# Antibody Fv designs against an HNH endonuclease

Target: MRIRSKKYLQTLRGAPCLVCGYGAEAHHIMFAEPNAMGMKVGDNWCVPLCHSCHMKLHHFGDERTWWDLEGIDPKEWAKKNWEKFNG

Starting design: VH: QVQLPESGPRLVKPSETLSLTCSVSGESVTNRNYDWTWIRQHPGKGLEWIGNIDYARYTEYSPSLKTRLTISIDTSKNQFYLRLNSATAADTAVYYCAREPDPSAFDPNYYSGMDVWGQGTTVTVSS VL: DIVMTQSPLSLPVTPGEPASISCRSSQSLLAANGNNILDWYLQKPGQSPQLLIYLASNRASGVPDRFSGSGSGTYFTLKISRVEAEDVGVYYCMQSYDDPDTFGQGTKVEIK

The predicted pose of the binder on its target:
Amino acid sequence: MRIRSKKYLQTLRGAPCLVCGYGAEAHHIMFAEPNAMGMKVGDNWCVPLCHSCHMKLHHFGDERTWWDLEGIDPKEWAKKNWEKFNG
Amino acid sequence: QVQLPESGPRLVKPSETLSLTCSVSGESVTNRNYDWTWIRQHPGKGLEWIGNIDYARYTEYSPSLKTRLTISIDTSKNQFYLRLNSATAADTAVYYCAREPDPSAFDPNYYSGMDVWGQGTTVTVSS
Amino acid sequence: DIVMTQSPLSLPVTPGEPASISCRSSQSLLAANGNNILDWYLQKPGQSPQLLIYLASNRASGVPDRFSGSGSGTYFTLKISRVEAEDVGVYYCMQSYDDPDTFGQGTKVEIK
Repeated sequence: MRIRSKKYLQTLRGAPCLVCGYGAEAHHIMFAEPNAMGMKVGDNWCVPLCHSCHMKLHHFGDERTWWDLEGIDPKEWAKKNWEKFNG
Repeated sequence: QVQLPESGPRLVKPSETLSLTCSVSGESVTNRNYDWTWIRQHPGKGLEWIGNIDYARYTEYSPSLKTRLTISIDTSKNQFYLRLNSATAADTAVYYCAREPDPSAFDPNYYSGMDVWGQGTTVTVSS
Repeated sequence: DIVMTQSPLSLPVTPGEPASISCRSSQSLLAANGNNILDWYLQKPGQSPQLLIYLASNRASGVPDRFSGSGSGTYFTLKISRVEAEDVGVYYCMQSYDDPDTFGQGTKVEIK
């Protein structure tokens, strides 16, 4: 069952972008949960990513590779931050 | 110009299912930046949020209605629907559809409140 | 559920005078990005609600500048600097900070 938490998303908007440190949007890590057509991942799998970096990721296409090139483990960050919020 | 007209039967008998359609024009119901929302207003009373659905068919329902409530979407017809089972006189209201910003929206320009509403349709639940 | 409480519930006004409506929430509506997830709507007689103010202080497209919103956290105010006859109707605040979305009870503004 995928987690939905509107309240959690409100904590991520404006937080420092993981890549550049500027104010961020909430970005869902699309590879964080098993592939399913038309599914979106749970809100617990969000990271702060600014609009500019979000657009770069979108145009790059392969999200897993993009994060690898940035040198960031977004799933580990998301897991730790959700545990802090939830717990 | 985005429009969200509501349609459906105006009279529903007690214990039957209240069913309404919102027909969306001027944009696609698959737009990831919006939730597609139902709101009602009882006679002489204020506004009550009922629930919404997004492009991925995730729904949120008002806790007071969720045991009787189904919201669904048909992307090929560009419509979304309200079904409220076991109708009673307490369900008599004007029903509105509206578009609501998705809080996880990719584009922050969609953070503009419920900026488009339907004209409303009155449903009476009566013998 | 976040409870939204409006005051006053009835507001008779004389055209040309200012009007002020308050809205309190049972929880803070302030998000991490500094936005308050609080909107104001006007429902004119016989019409659907229309958006006036979003994120506490931003006027929606086409809304006259005599309408202004302010406040943060748990207390919010809608002001009309000079009420016109077309401004009559019921004003609602609404929070979308957390599900379910909830409205205040409404403030009926009418010409006295």

The starting Fv sat against the basic N-terminal region of the HNH endonuclease. Light CDR1 and CDR3 met the target helix carrying Lys6, Lys7, Gln10 and Thr11, along with nearby Arg13. Heavy CDR2 faced target loop residues Arg2, Arg4 and Lys40, while heavy CDR3 stretched from target Lys6 and Lys40 to Glu25 and His54.

All structures and binding outcomes here were estimated computationally, and none was measured. Numbering is sequential along each chain, and the baseline is the best design at the time of each trial.

## Trial 1

Heavy Ala56Asp/Pro108Arg and light Asn33Asp were introduced together. Ala56 had grazed target Gly38, Pro108 had rested on target Glu25, and Asn33 had packed against target Arg13 with a backbone hydrogen bond. The binder was now predicted to bind more readily and became the baseline.

Heavy Asp56 packed on target Met39 and Lys40 and hydrogen-bonded to the Lys40 backbone. Heavy Arg108 reached target His51 as well as Glu25, and light Asp33 kept its predecessor's contacts. Each new charge lay near an opposite one, which plausibly helped, though no substitution could be credited alone.

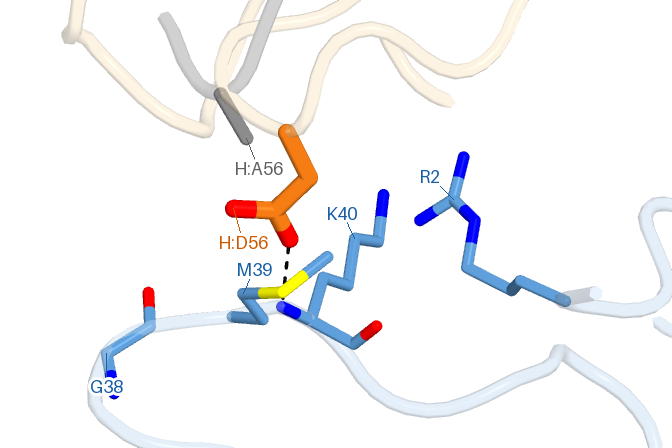
Heavy Ala56Asp near target Gly38, Met39 and Lys40, with the old side chain gray, the new one orange and the target blue. Only one of the repeated predictions is pictured each time, with dashes for its possible hydrogen bonds; only those that persist from model to model count as bonds in the text.

## Trial 2

Heavy Arg32Phe/Asp54Gln/Pro103Arg replaced a faint contact with target Met30, a salt bridge to target Arg2, and a proline that packed on target Lys6 and Leu9 while its backbone bonded to Arg13. The substitutions compromised predicted affinity and were dropped.

No reliable pose emerged. Removing an acid and adding an arginine beside basic target residues may have been unfavorable.

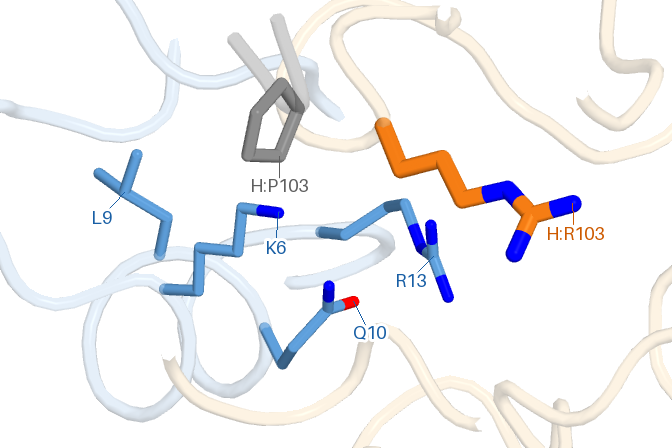
Heavy Pro103Arg with target Lys6, Leu9, Gln10 and Arg13.

## Trial 3

Heavy Asp54Glu lengthened the acid that paired with target Arg2. The models suggested that it strengthened binding, and it joined the baseline.

Glu54 formed salt bridges with target Arg2, Arg4 and Lys40. The extra methylene probably let the carboxylate reach a spot shared by all three cations.

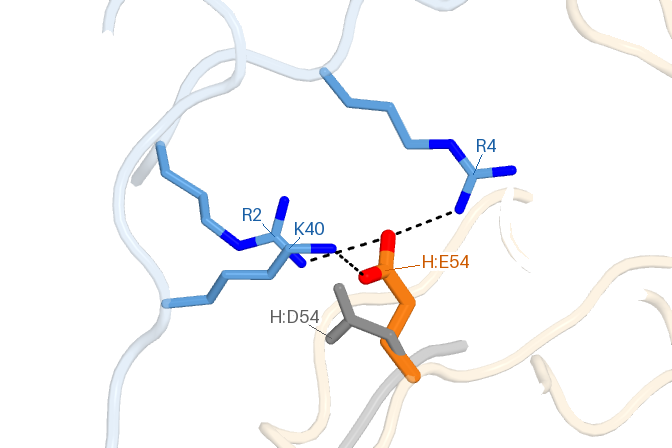
Heavy Asp54Glu with target Arg2, Arg4 and Lys40.

## Trial 4

Heavy Tyr58Phe/Asp102Arg/Tyr111Glu altered residues that had, respectively, packed on target Arg2 and Arg4, formed a salt bridge with Lys40, and packed on Arg13. With these, the modelled association deteriorated sharply, and the baseline stood.

The complex could not be placed with confidence. Charge reversal opposite target Lys40 was a reasonable suspect, but the three effects could not be separated.

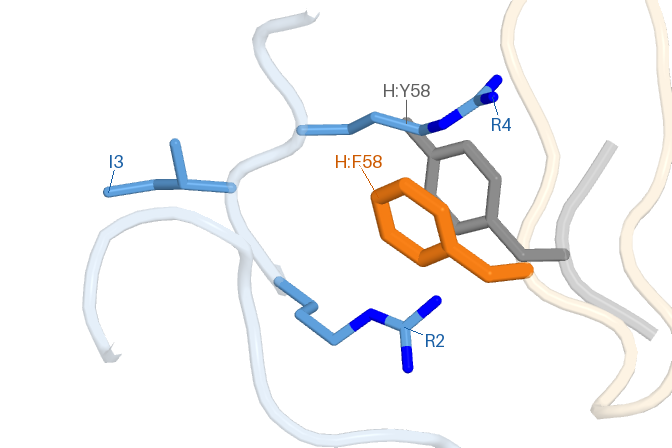
Heavy Tyr58Phe with target Arg2, Ile3 and Arg4.

## Trial 5

Heavy Tyr58Phe alone removed the hydroxyl from the ring lying against target Arg2 and Arg4. The change increased predicted affinity and was carried forward.

Phe58 kept both contacts and added target Met1, while heavy Phe106 gained packing on target His58. A less polar ring probably suited the methionine and the aliphatic stems of the arginines. The result also pointed to the other two substitutions as the trouble in trial 4.

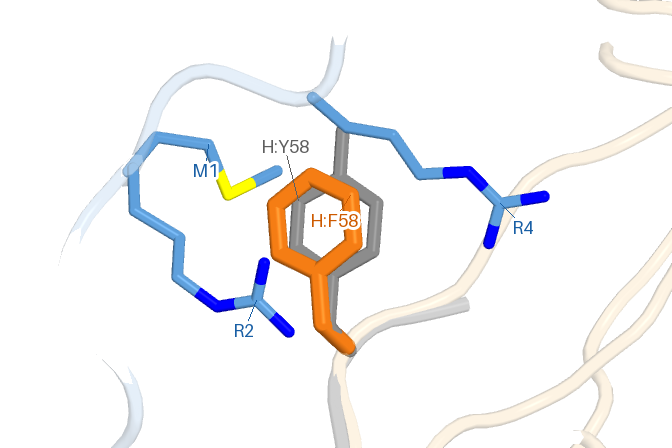
Heavy Tyr58Phe with target Met1, Arg2 and Arg4.

## Trial 6

Light Ile37Leu moved the branch point of a side chain that only brushed target Gln10 and Arg13. The complex was predicted to be far looser than the baseline, so isoleucine stayed.

Leu37 still brushed target Gln10, and the contacts did not explain so large a loss. Isoleucine may have supported the shape of light CDR1.

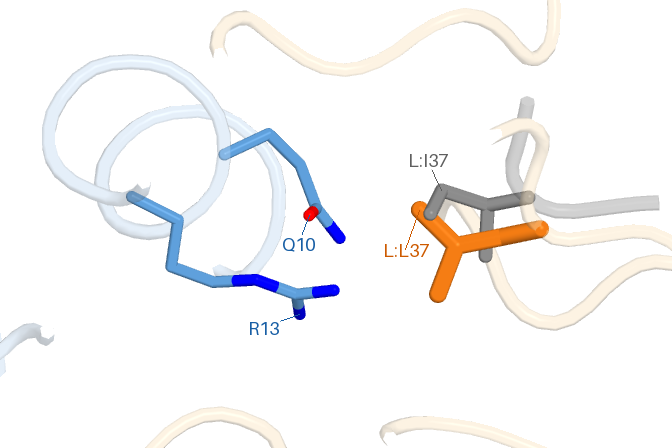
Light Ile37Leu with target Gln10 and Arg13.

## Trial 7

Heavy Phe106Pro was combined with light Ala32Gly/Asp99Asn. Phe106 had packed on target His51, His54, Met55 and His58. Ala32 had touched target Thr11 and bonded backbone to backbone with Gln10, and Asp99 had formed salt bridges with target Arg4 and Lys6. The variant was expected to bind less readily and was set aside.

Heavy Pro106 merely grazed target His54, light Gly32 kept only the backbone bond, and light Asn99 lost both salt bridges. Losing the aromatic packing, the charge or both could have accounted for the decline.

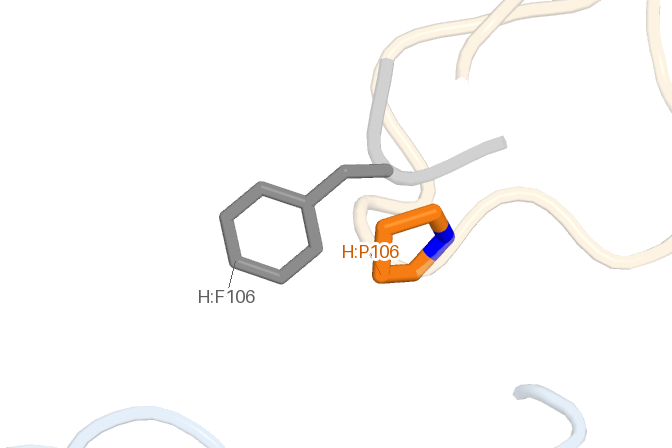
Heavy Phe106Pro, with the previous binder superimposed on the new pose.

## Trial 8

Light Ala32Gly by itself removed the methyl group from the residue contacting target Gln10 and Thr11. It left predicted affinity about the same and was not adopted.

The Thr11 packing disappeared, but the backbone bond to Gln10 survived. The methyl therefore seemed dispensable, and its removal was unlikely to explain trial 7.

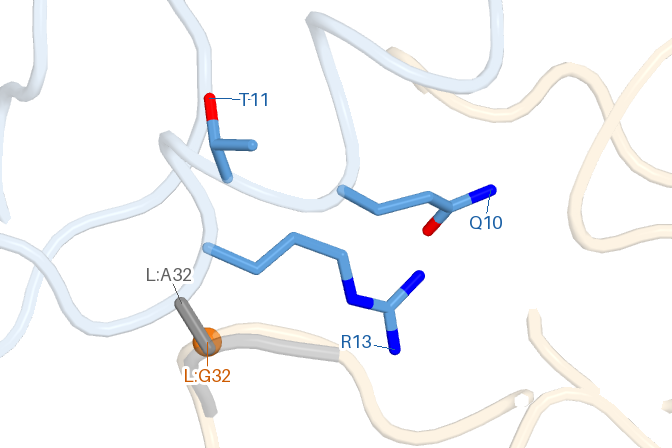
Light Ala32Gly with target Gln10, Thr11 and Arg13.

## Trial 9

Heavy Pro103Ala replaced the ring that packed on target Lys6 and Leu9, at a position whose backbone bonded to Arg13. Binding appeared essentially unchanged in the models, and the baseline kept proline.

Ala103 lost the Leu9 contact but retained the other two, suggesting that a small side chain sufficed here.

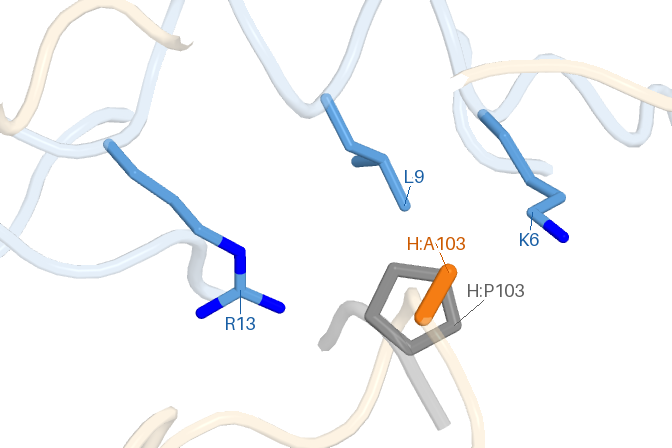
Heavy Pro103Ala with target Lys6, Leu9 and Arg13.

## Trial 10

Heavy Ala105Ser/Phe106Pro accompanied light Asp99Asn. Ala105 had no persistent target contact, Phe106 lay on the target's histidine-rich helix, and Asp99 paired with target Arg4 and Lys6. With this set, the predicted association deteriorated greatly, and none was kept.

Neither new heavy residue held a contact, and light Asn99 made only a hydrogen bond to target Lys6. A new salt bridge from heavy Arg108 to target Glu25 did not compensate. The two substitutions shared with trial 7 were again the likely causes.

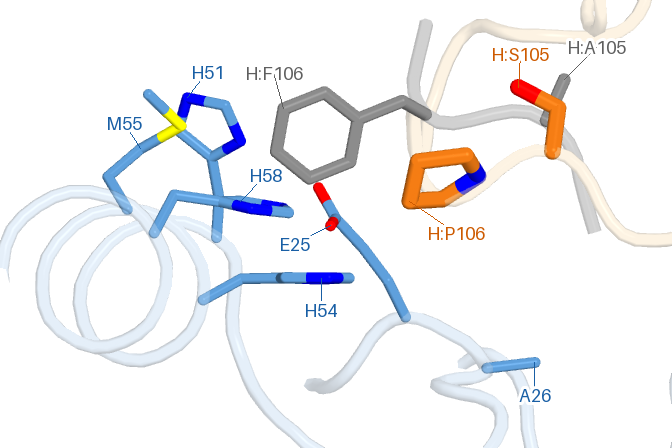
Heavy Ala105Ser/Phe106Pro with target Glu25, His51, His54, Met55 and His58.

## Trial 11

Heavy Phe106Leu/Arg108Gly came with light Ser96Glu. Phe106 had covered the histidine-rich helix, Arg108 had packed on target Glu25, and the Ser96 backbone had bonded to target Lys6. The changes greatly decreased computed affinity and were discarded.

Heavy Leu106 only skimmed target Glu25 and His54, and Gly108 held no contact. Light Glu96 kept the backbone bond without forming a salt bridge, while heavy Glu100 lost its bridge to target Lys6. The smaller side chains probably loosened the grip of heavy CDR3.

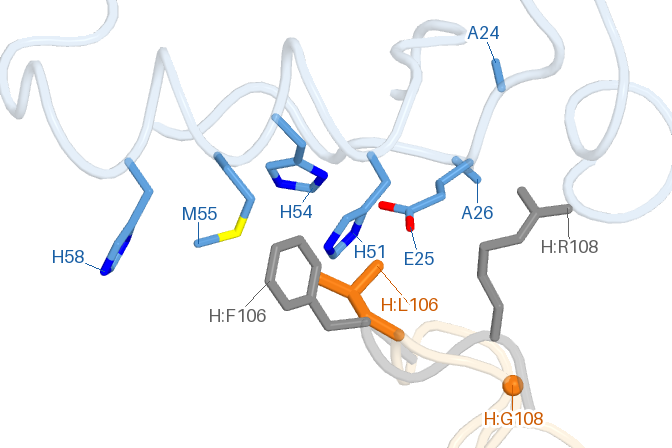
Heavy Phe106Leu/Arg108Gly with target Glu25, His51, His54, Met55 and His58.

## Trial 12

Heavy Asp56Ser/Phe106Leu and light Asp33Asn touched three separate patches. In the baseline, Asp56 paired with target Arg2 and contacted Met39 and Lys40, Phe106 lay on the histidine-rich helix, and Asp33 had a salt bridge to target Arg13. The resulting complex was predicted to be much looser, and the baseline remained.

No dependable pose was found. Removing two acids and an aromatic ring at once may have left too little to anchor the Fv.

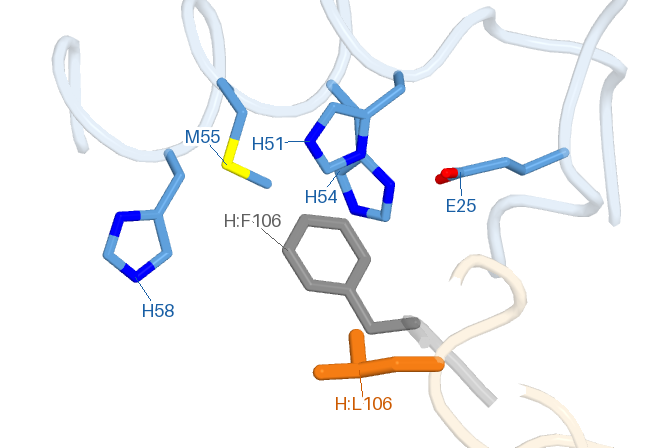
Heavy Phe106Leu with target Glu25, His51, His54, Met55 and His58.

## Trial 13

Heavy Phe58Tyr/Tyr111Trp was paired with light Ser96Gln. Phe58 had packed on target Met1, Arg2 and Arg4, Tyr111 had packed on Arg13, and Ser96 had made its backbone bond to Lys6. This binder was predicted to bind far less readily and was not pursued.

Heavy Tyr58 lost target Met1, consistent with trial 5, while Trp111 still lay on Arg13. Light Gln96 lost the backbone bond. The restored hydroxyl probably contributed, and the two larger side chains may have added crowding.

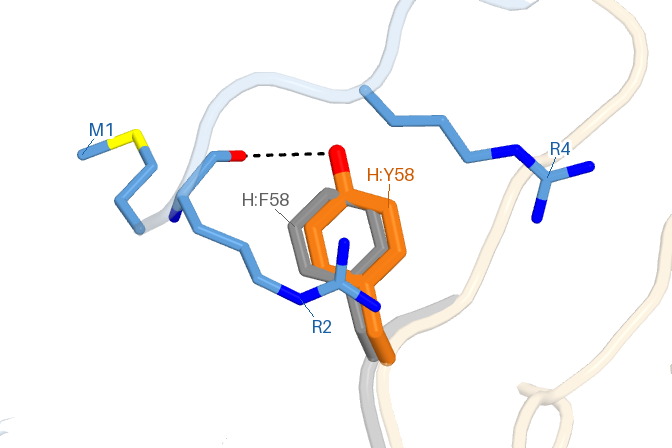
Heavy Phe58Tyr with target Met1, Arg2 and Arg4.

## Trial 14

Heavy Glu54Pro/Asp102Gly was tested with light Asp98Glu. Glu54 had bridged target Arg2, Arg4 and Lys40, Asp102 had also paired with Lys40, and Asp98 had packed on target Lys7. The substitutions severely compromised modelled affinity and were rejected.

Neither heavy replacement kept a contact, and light Glu98 only grazed target Lys6 and Lys7. Heavy CDR2 contacts rearranged, with Asp56 losing target Arg2 and Met39. Stripping two salt-bridge partners from Lys40 was a likely cause, perhaps compounded by proline distorting the loop.

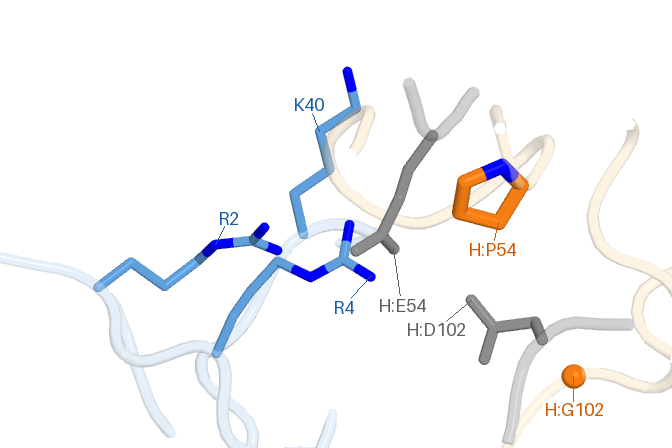
Heavy Glu54Pro/Asp102Gly with target Arg2, Arg4 and Lys40.

## Trial 15

Heavy Glu54Asn put a shorter, neutral amide in place of the acid bridging target Arg2, Arg4 and Lys40. The models indicated that it weakened binding greatly, so glutamate stayed.

Asn54 retained only a faint contact with Lys40. Nearby, heavy Tyr55 lost its packing on Lys40 and heavy Asp56 its bridge to Arg2. Together with trial 3, this suggested that the position needed both charge and reach.

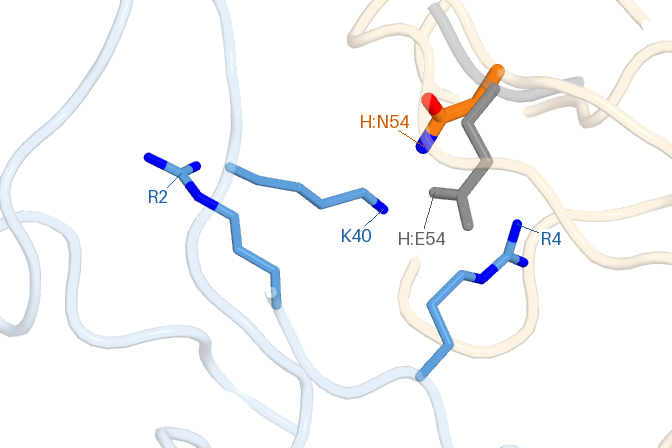
Heavy Glu54Asn with target Arg2, Arg4 and Lys40.

## Trial 16

Light Ala32Pro altered the residue that packed on target Thr11 and shared a backbone hydrogen bond with Gln10. With proline, the computed association deteriorated, and alanine was retained.

The Thr11 packing remained, but the hydrogen bond vanished and light Ala31 lost its contact with Gln10. Proline has no backbone NH to donate and restricts the loop. Since glycine had been tolerated, the backbone seemed to matter more here than the side chain.

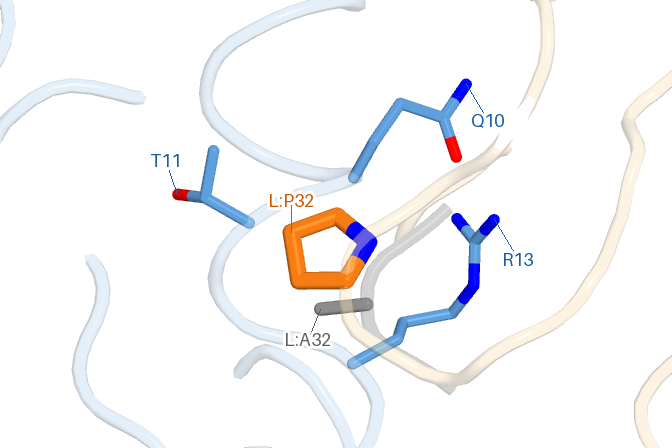
Light Ala32Pro with target Gln10, Thr11 and Arg13.

## Trial 17

Heavy Asp56Ser/Phe58Tyr/Tyr111Gln changed the acid contacting target Arg2, Met39 and Lys40, the ring on Met1, Arg2 and Arg4, and the ring on Arg13. The combination decreased predicted affinity substantially and was dropped.

Ser56 made only glancing contacts, Tyr58 packed on target Arg2 and Met39 while losing Met1 and Arg4, and Gln111 held nothing. Each position gave something up, so the losses may have accumulated.

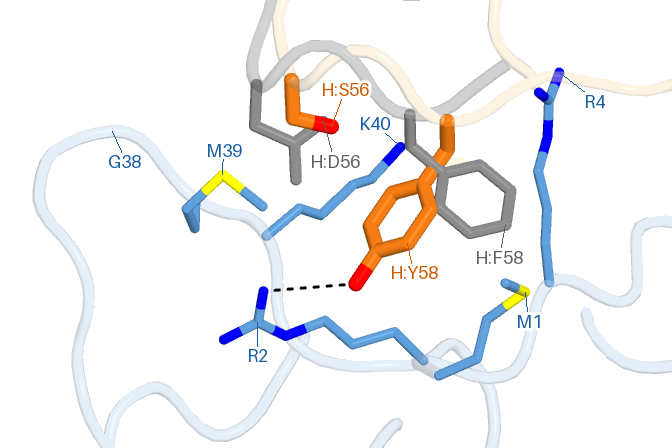
Heavy Asp56Ser/Phe58Tyr with target Met1, Arg2, Arg4, Met39 and Lys40.

## Trial 18

Light Tyr97Gln replaced a residue that packed on target Lys7 and Gln10 and bonded to Gln10 through its backbone. The complex was predicted to be far looser than the baseline, and tyrosine was kept.

Gln97 made only marginal contacts, the hydrogen bond was gone, and light Ala31 also lost target Gln10. The broad ring had probably seated both light-chain loops against the helix in a way a flexible amide could not.

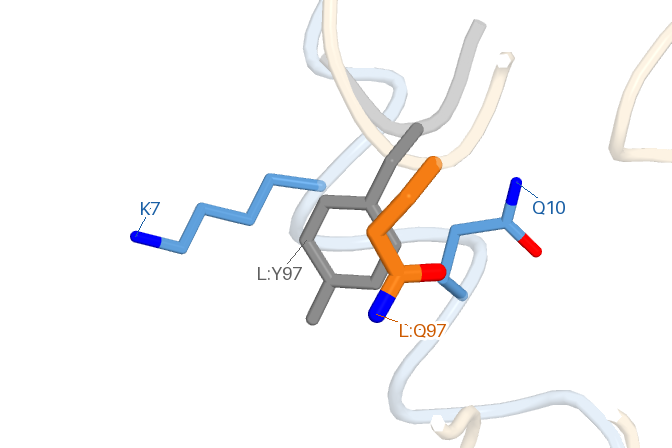
Light Tyr97Gln with target Lys7 and Gln10.

## The final design

The best design came from trial 5 and carried heavy Asp54Glu/Ala56Asp/Tyr58Phe/Pro108Arg and light Asn33Asp. It was predicted to bind far better than the starting Fv, although confidence in its interface was only moderate.

Final design: VH: QVQLPESGPRLVKPSETLSLTCSVSGESVTNRNYDWTWIRQHPGKGLEWIGNIEYDRFTEYSPSLKTRLTISIDTSKNQFYLRLNSATAADTAVYYCAREPDPSAFDRNYYSGMDVWGQGTTVTVSS VL: DIVMTQSPLSLPVTPGEPASISCRSSQSLLAADGNNILDWYLQKPGQSPQLLIYLASNRASGVPDRFSGSGSGTYFTLKISRVEAEDVGVYYCMQSYDDPDTFGQGTKVEIK

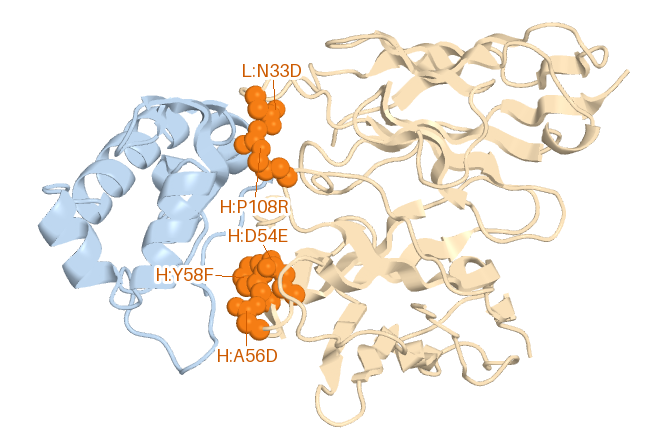
The final complex, with the target pale blue, the binder pale orange and the side chains that differ from the start as orange spheres.

## What the target wants

The predictions favored acids facing the target's basic residues. The clearest case was glutamate at heavy 54, which reached target Arg2, Arg4 and Lys40 together. Heavy Asp56 and Asp102 and light Asp33 and Asp99 also formed salt bridges, but were changed only in combinations. Heavy Glu100 and light Asp101 paired with target Lys6 and were never varied.

They also favored aromatic packing, with phenylalanine over tyrosine at heavy 58 beside target Met1, and tyrosine at light 97 against target Lys7 and Gln10. Every variant lacking heavy Phe106, which covered the histidine-rich helix, fared worse, though each carried other substitutions. The same caveat applied to heavy Tyr111 on target Arg13 and heavy Arg108 beside target Glu25.

Light 32 tolerated glycine and heavy 103 tolerated alanine, both keeping their backbone hydrogen bonds. The predictions argued against neutralizing or reversing the salt-bridging acids, replacing the interface rings with smaller side chains, putting proline at light 32, and exchanging light Ile37 for leucine, despite how little it touched the target.